Side-chain swaps in a minibinder against a bacterial PTS EIIA protein

The target was a bacterial PTS EIIA type-2 domain-containing protein.

Target sequence: MQVCDILTAHQVSVASEQEGVVRSKADALRRLAALLATGQQGVKSEDIERVLAERERLQSTGVGSGVAIPHGAMEGVERLIGAVLLCPKPIDFDAIDGAPVSILVAVIGPKRATGEHLKTLARISRLLRDETFRRRLLGASTGRAAFELIAAEEGRSVS

Starting binder sequence: MEELREKLREAARAAIQNEDAGDEVLQEVFKYVKEFGKPGESPLESLEKIFEKLAEEVEKEEKQ

A model of the two together, with the target as the first chain:
Amino acid sequence: MQVCDILTAHQVSVASEQEGVVRSKADALRRLAALLATGQQGVKSEDIERVLAERERLQSTGVGSGVAIPHGAMEGVERLIGAVLLCPKPIDFDAIDGAPVSILVAVIGPKRATGEHLKTLARISRLLRDETFRRRLLGASTGRAAFELIAAEEGRSVS
Amino acid sequence: MEELREKLREAARAAIQNEDAGDEVLQEVFKYVKEFGKPGESPLESLEKIFEKLAEEVEKEEKQ
């Protein structure tokens, strides 16, 4: 399982001034929920947002180095789905190192897919532990460009 | 450190037995990394290692 296997270009967004700057943790979760809901049948963005917020409320998923990994499991989801939100203007996310967050990768999965969920989170962590890659990712001007960078880093062609 | 790894393995096994407990395993991993982060290792490196190991344990249990 690679990170690009749970994404399309439509689930990757750059929150530039033109696209609307993300201003808060709550705004980020709302944006991620909308991205996750894109192309999904029978799964409402509002329900995804609630799942992400409930998990986040227990303990921040801001893991440091400008990265957060919001996640949850929910009914009505049959496979893992992902979204990426890049914030060139970093936001306060209550991360464990106190630094603001600029890269958010969200994952929603079925309640019965714990092993797959764990593998996906491991791959996200591997991808984002590399500071050089994080810098390249934040240089992307569009969601599609960012998606292509992720796929290329994982050795995939997206043409 | 081996004792802590065993506690995480026990949590993963419990999650397999209760289909709603997967979220709890993920939450415990984040809590563990926050409380017991290693000097010289980024939280993302720690998460990668722990998630990968737990995924292996869960996958073995799911196939039985």

All structures and all changes in binding described here were predicted, not measured.

The first variant modeled was E24I with F51R, and it appeared to impair binding severely. Binder F51, on helix 3, had rested against target L118, L121 and A122, whereas binder E24, on helix 2, had made no lasting contact. The variant could not be placed reliably on the target. Forcing a charged arginine into a nonpolar patch was the likelier cause, although the swaps were not tested separately. The starting design remained the baseline, the best design so far.

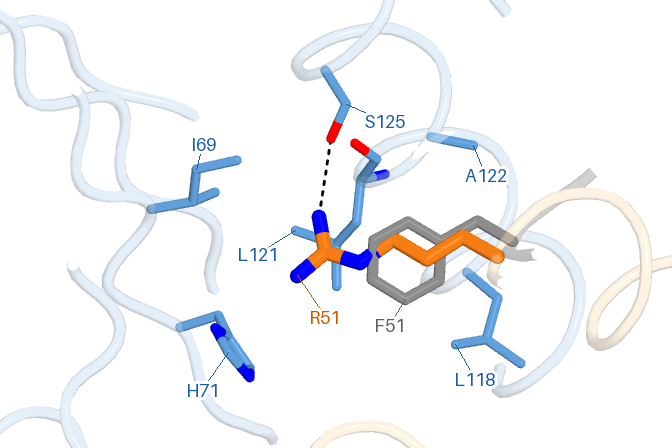
Binder swap F51R near target L118, L121 and A122, with the old side chain gray, the new one orange and target residues blue. Here and below, any dashes link polar atoms that lie close in one sampled model; a bond that most other predictions lack is treated as absent in the text.

When L26I and L44I were modeled together, the complex was stabilized. At binder position 26, on helix 2, isoleucine met target H71, H117, L118 and L121, just as leucine had. At position 44, on helix 3, it likewise kept target V63, V67, S125, L128 and R129. The contacts therefore did not explain the gain, though a hydrophobic side chain branching closer to the backbone may have fitted one or both sites more snugly. Both swaps entered the baseline.

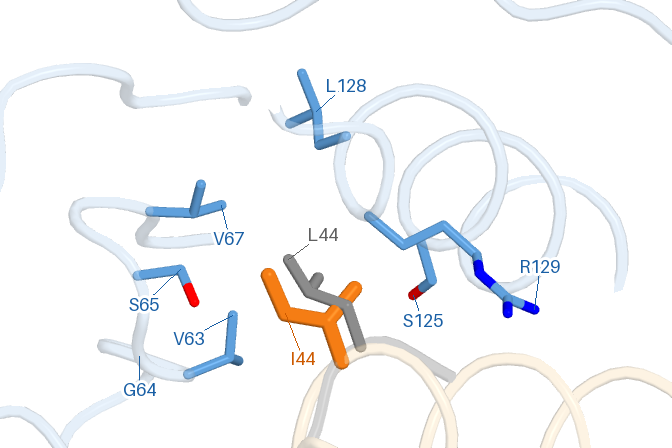
Binder swap L44I among target V63, V67, S125, L128 and R129.

Under I44V and E48H, the interface was predicted to become weaker. The shorter valine still reached target V63, S125 and R129, but no longer V67 or L128. A turn along the helix, binder H48 formed hydrogen bonds to target R129 and the backbone of A122, but gave up the glutamate's salt bridge to R129. Elsewhere, binder D23 lost its hydrogen bond to target A73, and binder E59 its salt bridge to target K119. Thinner packing and poorer charge pairing could each have contributed, and neither swap was kept.

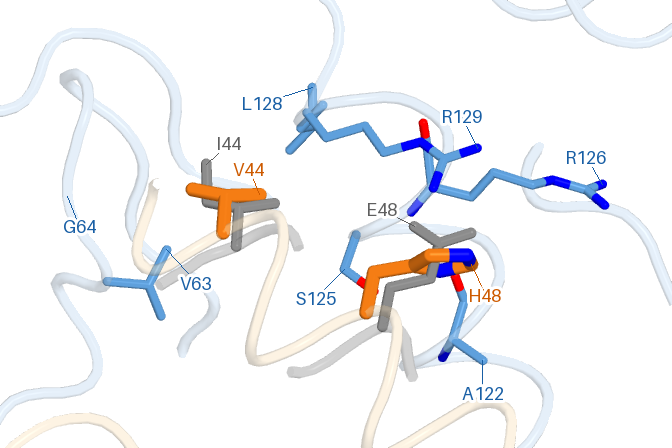
Binder swaps I44V and E48H beside target V63, A122, S125, R126, L128 and R129.

The pair I44Y and A55I made the binder's predicted hold on the target far worse, leaving no dependable bound structure. Binder I44 had occupied the site around target V63, V67 and L128, while binder A55, farther along helix 3, had lain against target L118 and K119. Both swaps added bulk where the proteins already met, so crowding at either position was plausible. The baseline stood.

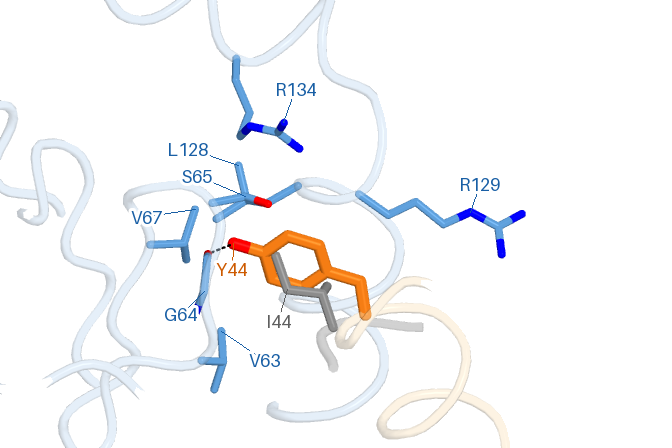
Binder swap I44Y with target V63, V67, L128 and R129.

Placed in the baseline, D23Q and Q27N seemed favorable to computed binding. Both lay on helix 2. Binder D23 had hydrogen-bonded to the backbone of target A73; the longer, neutral glutamine lay against target G72 and A73 and hydrogen-bonded to H117. Binder Q27 had touched target R55 and L58, and the shorter asparagine let go of L58 while adding a hydrogen bond to R55. The new lengths may have aligned the amide groups better with polar partners, but neither swap could be credited alone. Both were carried forward.

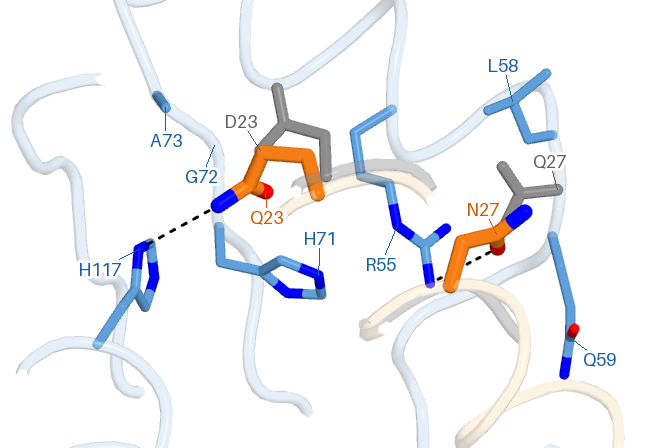
Binder swaps D23Q and Q27N near target R55, L58, G72, A73 and H117.

Modeled next were E19Y and F51K, which appeared to impair binding greatly. Binder E19, in a loop, had touched target K111 and sat near the like charge of target E75. Removing that repulsion might have helped, but the variant also put a lysine against target L118, L121 and A122, and no credible complex emerged. As with the earlier arginine, the result suggested that this nonpolar patch rejected charge. The variant was discarded.

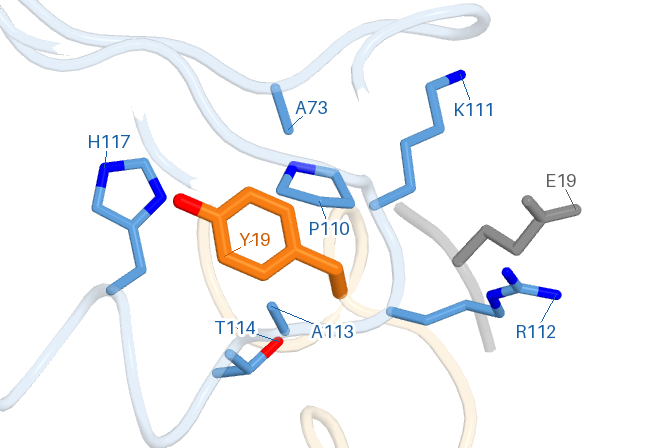
Binder swap E19Y, laid onto the earlier design's pose, near target K111, R112 and A113.

When I44K and E48Y were modeled, the complex was strongly destabilized, and the binder's position became uncertain. The first swap brought a positive charge to a largely hydrophobic site bordered by target R129. The second removed the carboxylate that had formed salt bridges with target R126 and R129. Either mismatch might have been enough, and the baseline was unchanged.

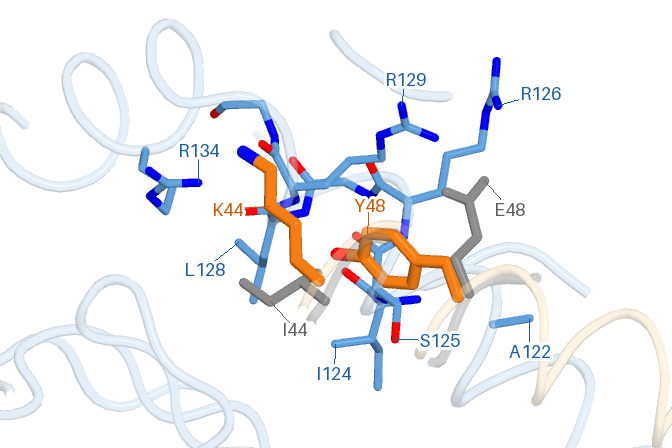
Binder swaps I44K and E48Y, superimposed on the earlier design's pose, beside target S125, R126, L128 and R129.

With E48R and E52P, the computed interface became much weaker, again without a trustworthy bound arrangement. Arginine at binder position 48 would have faced target R126 and R129, turning attraction into repulsion. Binder E52 had only grazed target A122, but proline lacks the backbone amide hydrogen that a helix relies on, so it could have distorted helix 3. Neither swap was retained.

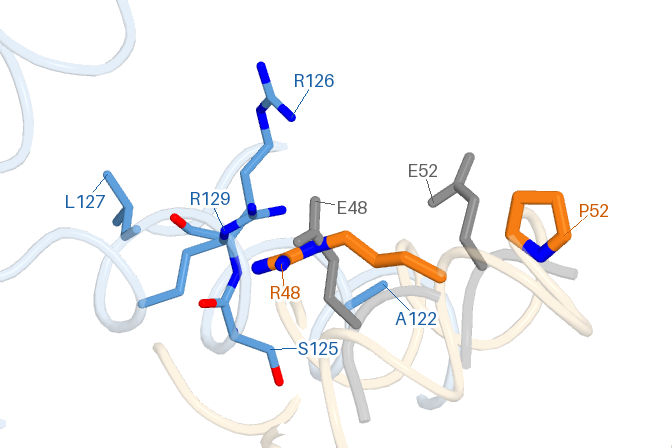
Binder swaps E48R and E52P, laid onto the earlier design's pose, near target A122, R126 and R129.

Together, M1S and F51L gave the binder better predicted binding. Binder residue 1 had no persistent contact as either methionine or serine. At position 51, leucine kept target L121 and A122 but released L118. Farther along helix 3, binder V58 gained contact with target T114, binder E59 with target G115, and binder E62 a hydrogen bond to the backbone of target T114, while binder I44 lost target L128. A smaller but still nonpolar residue at 51 may have let the helix settle differently, though an effect of M1S was not excluded. This variant became the baseline.

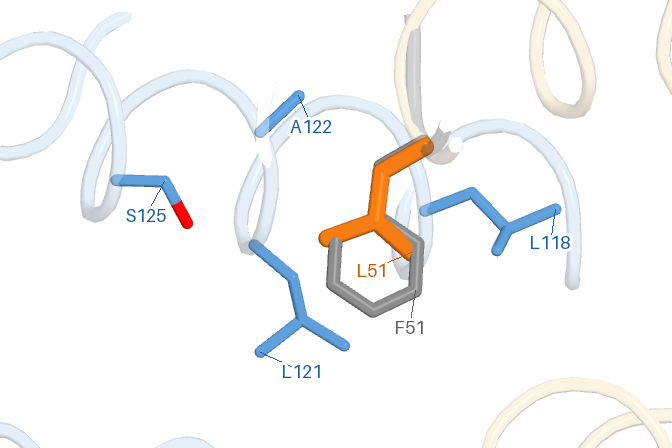
Binder swap F51L against target L118, L121, A122 and S125.

In this baseline, K34P and P43L seemed highly unfavorable to modeled binding. Binder K34, on helix 2, had leaned on target I96, which the new proline scarcely reached. Binder L43 kept the old proline's contact with I96 and added target V63, but its neighbor I44 lost V63 while regaining L128. Binder L54 also lost target L118, and binder E62 its hydrogen bond to target T114. Proline often suits the start of a helix, as at 43, and disrupts later turns, as at 34, so both swaps may have disturbed the backbone. They were dropped.

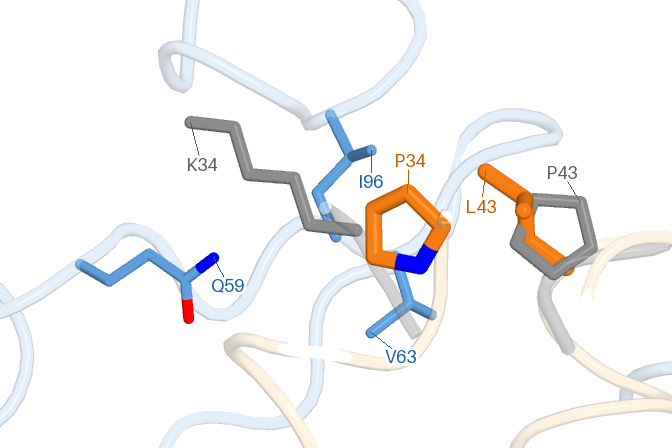
Binder swaps K34P and P43L with target Q59, V63 and I96.

Another model combined P43L with L54M, and the pair appeared to impair binding. Each new side chain kept its predecessor's partner, target I96 for binder position 43 and target L118 for position 54. The differences lay elsewhere: binder I44 again exchanged target V63 for L128, binder A55 lost target K119, and binder V58 lost target T114. A small shift of helix 3 could have accounted for these scattered changes. The baseline was kept.

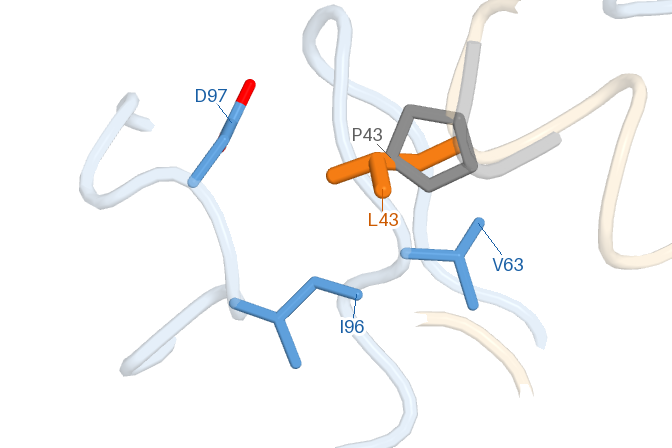
Binder swap P43L beside target V63, I96 and D97.

When L54M was modeled with E19P instead, the complex was destabilized. Proline removed the like-charge pairing with target E75 and touched target R112 in place of K111, while methionine stayed on target L118. However, binder E62 lost its hydrogen bonds to the backbone of target T114 and G115, and binder E59 lost contact with G115. Its presence in both this variant and the previous one cast suspicion on L54M without isolating it. Neither swap went forward.

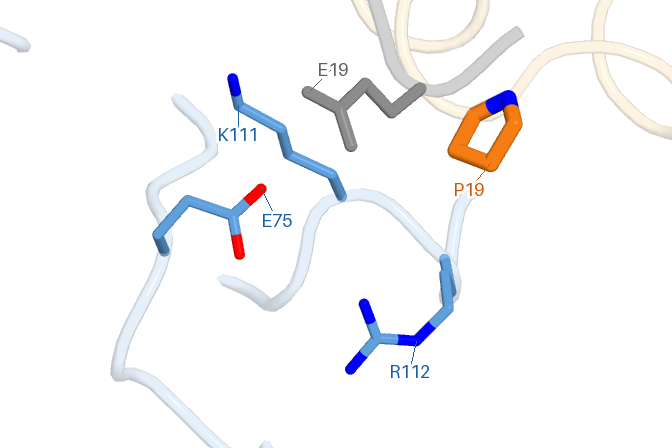
Binder swap E19P near target E75, K111 and R112.

Under V58L and E62R, the interface was expected to be neither appreciably stronger nor weaker. Near the end of helix 3, binder V58 had touched target T114, G115 and L118, whereas leucine touched only T114. Binder R62 gave up the glutamate's hydrogen bonds to the backbone of target T114 and G115 and merely brushed R112. These peripheral contacts apparently mattered little, or were offset in some way that was not evident. The baseline stayed as it was.

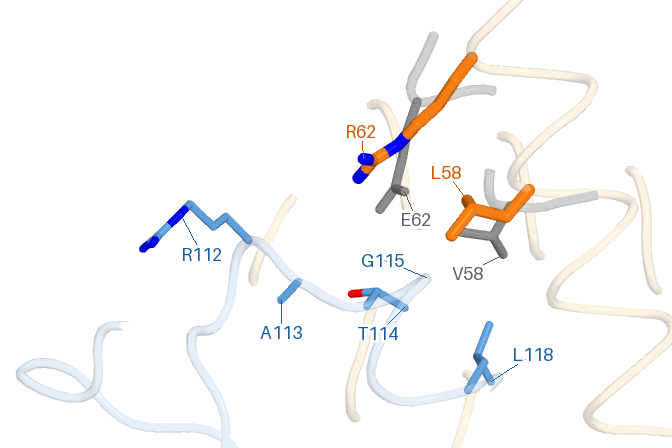
Binder swaps V58L and E62R with target R112, T114, G115 and L118.

The swaps K34A and E62Q left the binder's predicted binding about the same. Alanine at binder position 34 still touched target I96, suggesting that lysine's length and charge were dispensable there. Binder Q62 made no stable contact, binder V58 lost target T114 and G115, and the backbone of binder F30 lost its hydrogen bond to target Q59. Once more, the hydrogen bonds of binder E62 looked expendable, perhaps because water could replace them at an exposed edge. The variant was not adopted.

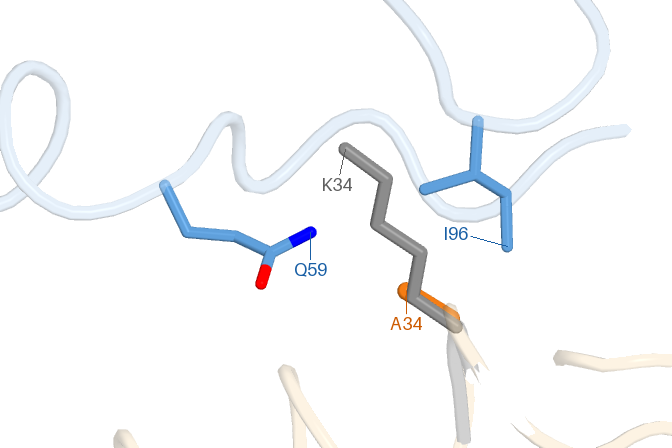
Binder swap K34A beside target Q59 and I96.

Introduced into the baseline, V58N and E59R seemed very unfavorable to predicted binding. The polar asparagine retained target G115 but not T114 or L118. Binder E59 had touched target G115 and formed a salt bridge with K119, whereas arginine, bearing the same charge as that lysine, found no steady partner. Binder E19 and D20 also lost their interactions with target K111. Since position 58 had tolerated reduced contact as leucine, the charge reversal or the added polarity was a likelier cause than lost packing alone. Both swaps were set aside.

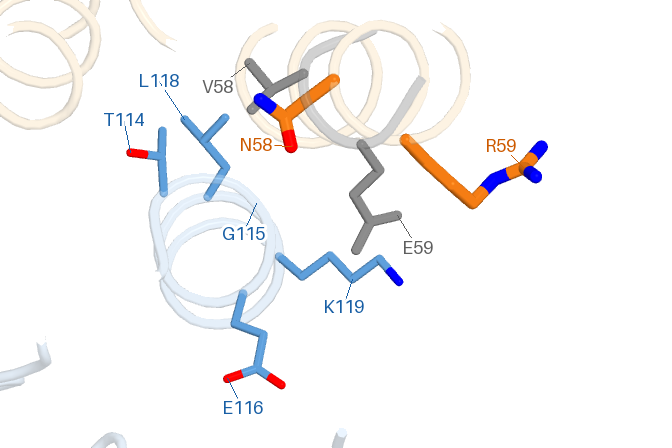
Binder swaps V58N and E59R near target T114, G115, L118 and K119.

The modeled combination of Q23F and I44L appeared to impair binding sharply. Binder Q23 had hydrogen-bonded to target H117 and, through its backbone, to target R55. Phenylalanine lay against target R55, G72 and A73 but made neither bond. Leucine at binder position 44 kept the isoleucine's partners and added target L128. Elsewhere, binder V58 lost its contacts, although binder E52 gained a salt bridge to target R126. Because the starting design had accommodated L44, position 23 was the stronger suspect, but both swaps may have contributed. The baseline held.

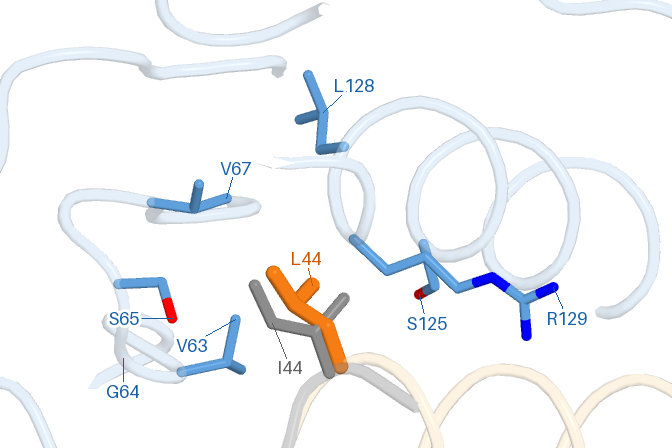
Binder swap I44L among target V63, V67, S125, L128 and R129.

When Q23I and I44A were modeled, the complex was greatly destabilized. Like phenylalanine, isoleucine at binder position 23 touched target R55, G72 and A73 without the glutamine's hydrogen bonds. Alanine at position 44 only skimmed target V63 and S125 and no longer reached V67 or R129. Among other changes, the backbone of binder K31 lost its hydrogen bond to target Q59. Lost polar bonds and an underfilled hydrophobic site were both reasonable explanations, and the variant was rejected.

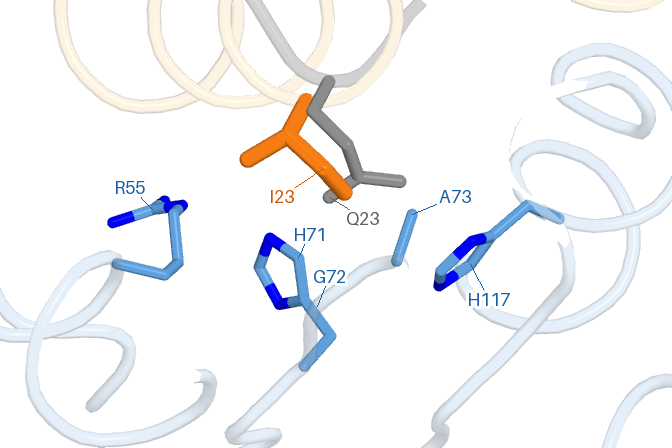
Binder swap Q23I with target R55, G72, A73 and H117.

The best design overall thus carried M1S, D23Q, L26I, Q27N, L44I and F51L. It was predicted to bind far better than the starting design, and its interface was modeled with confidence.

Final binder sequence: SEELREKLREAARAAIQNEDAGQEVINEVFKYVKEFGKPGESPIESLEKILEKLAEEVEKEEKQ

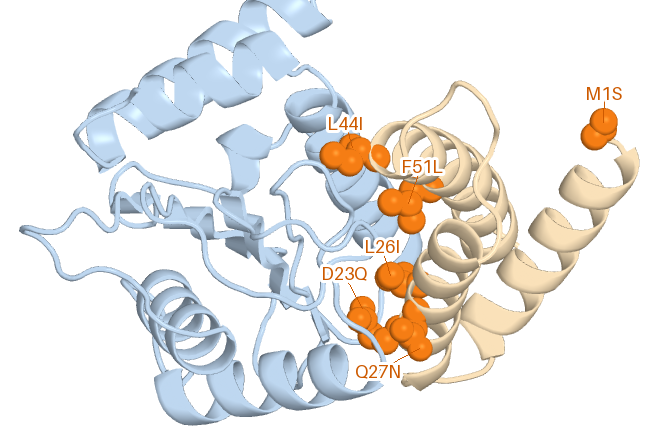
The whole final complex, with the target pale blue, the binder pale orange and the side chains that differ from the start shown as orange spheres.

Taken together, the predictions favored a binder whose helices 2 and 3 presented a hydrophobic center of medium-sized side chains: I26 against target H71, H117, L118 and L121, I44 against target V63 and V67, and L51 against target L121 and A122. Binder F30 and L47 also covered target V63, but were never varied. Around this center, the favored design had amide side chains at 23 and 27, facing target H117 and R55, and acidic ones at 48, opposite target R126 and R129, and at 59, opposite target K119. Binder position 62 was permissive, and 34 accepted alanine.

Because the swaps came in pairs, these preferences for single positions remained inferences. On that footing, the predictions argued against positive charge at binder positions 44, 48, 51 and 59, against a smaller or much larger residue than isoleucine at 44, and against a nonpolar residue at 23. They also favored keeping P43, L54, a small residue at 55 and a nonpolar one at 58, and introducing no new proline into either helix.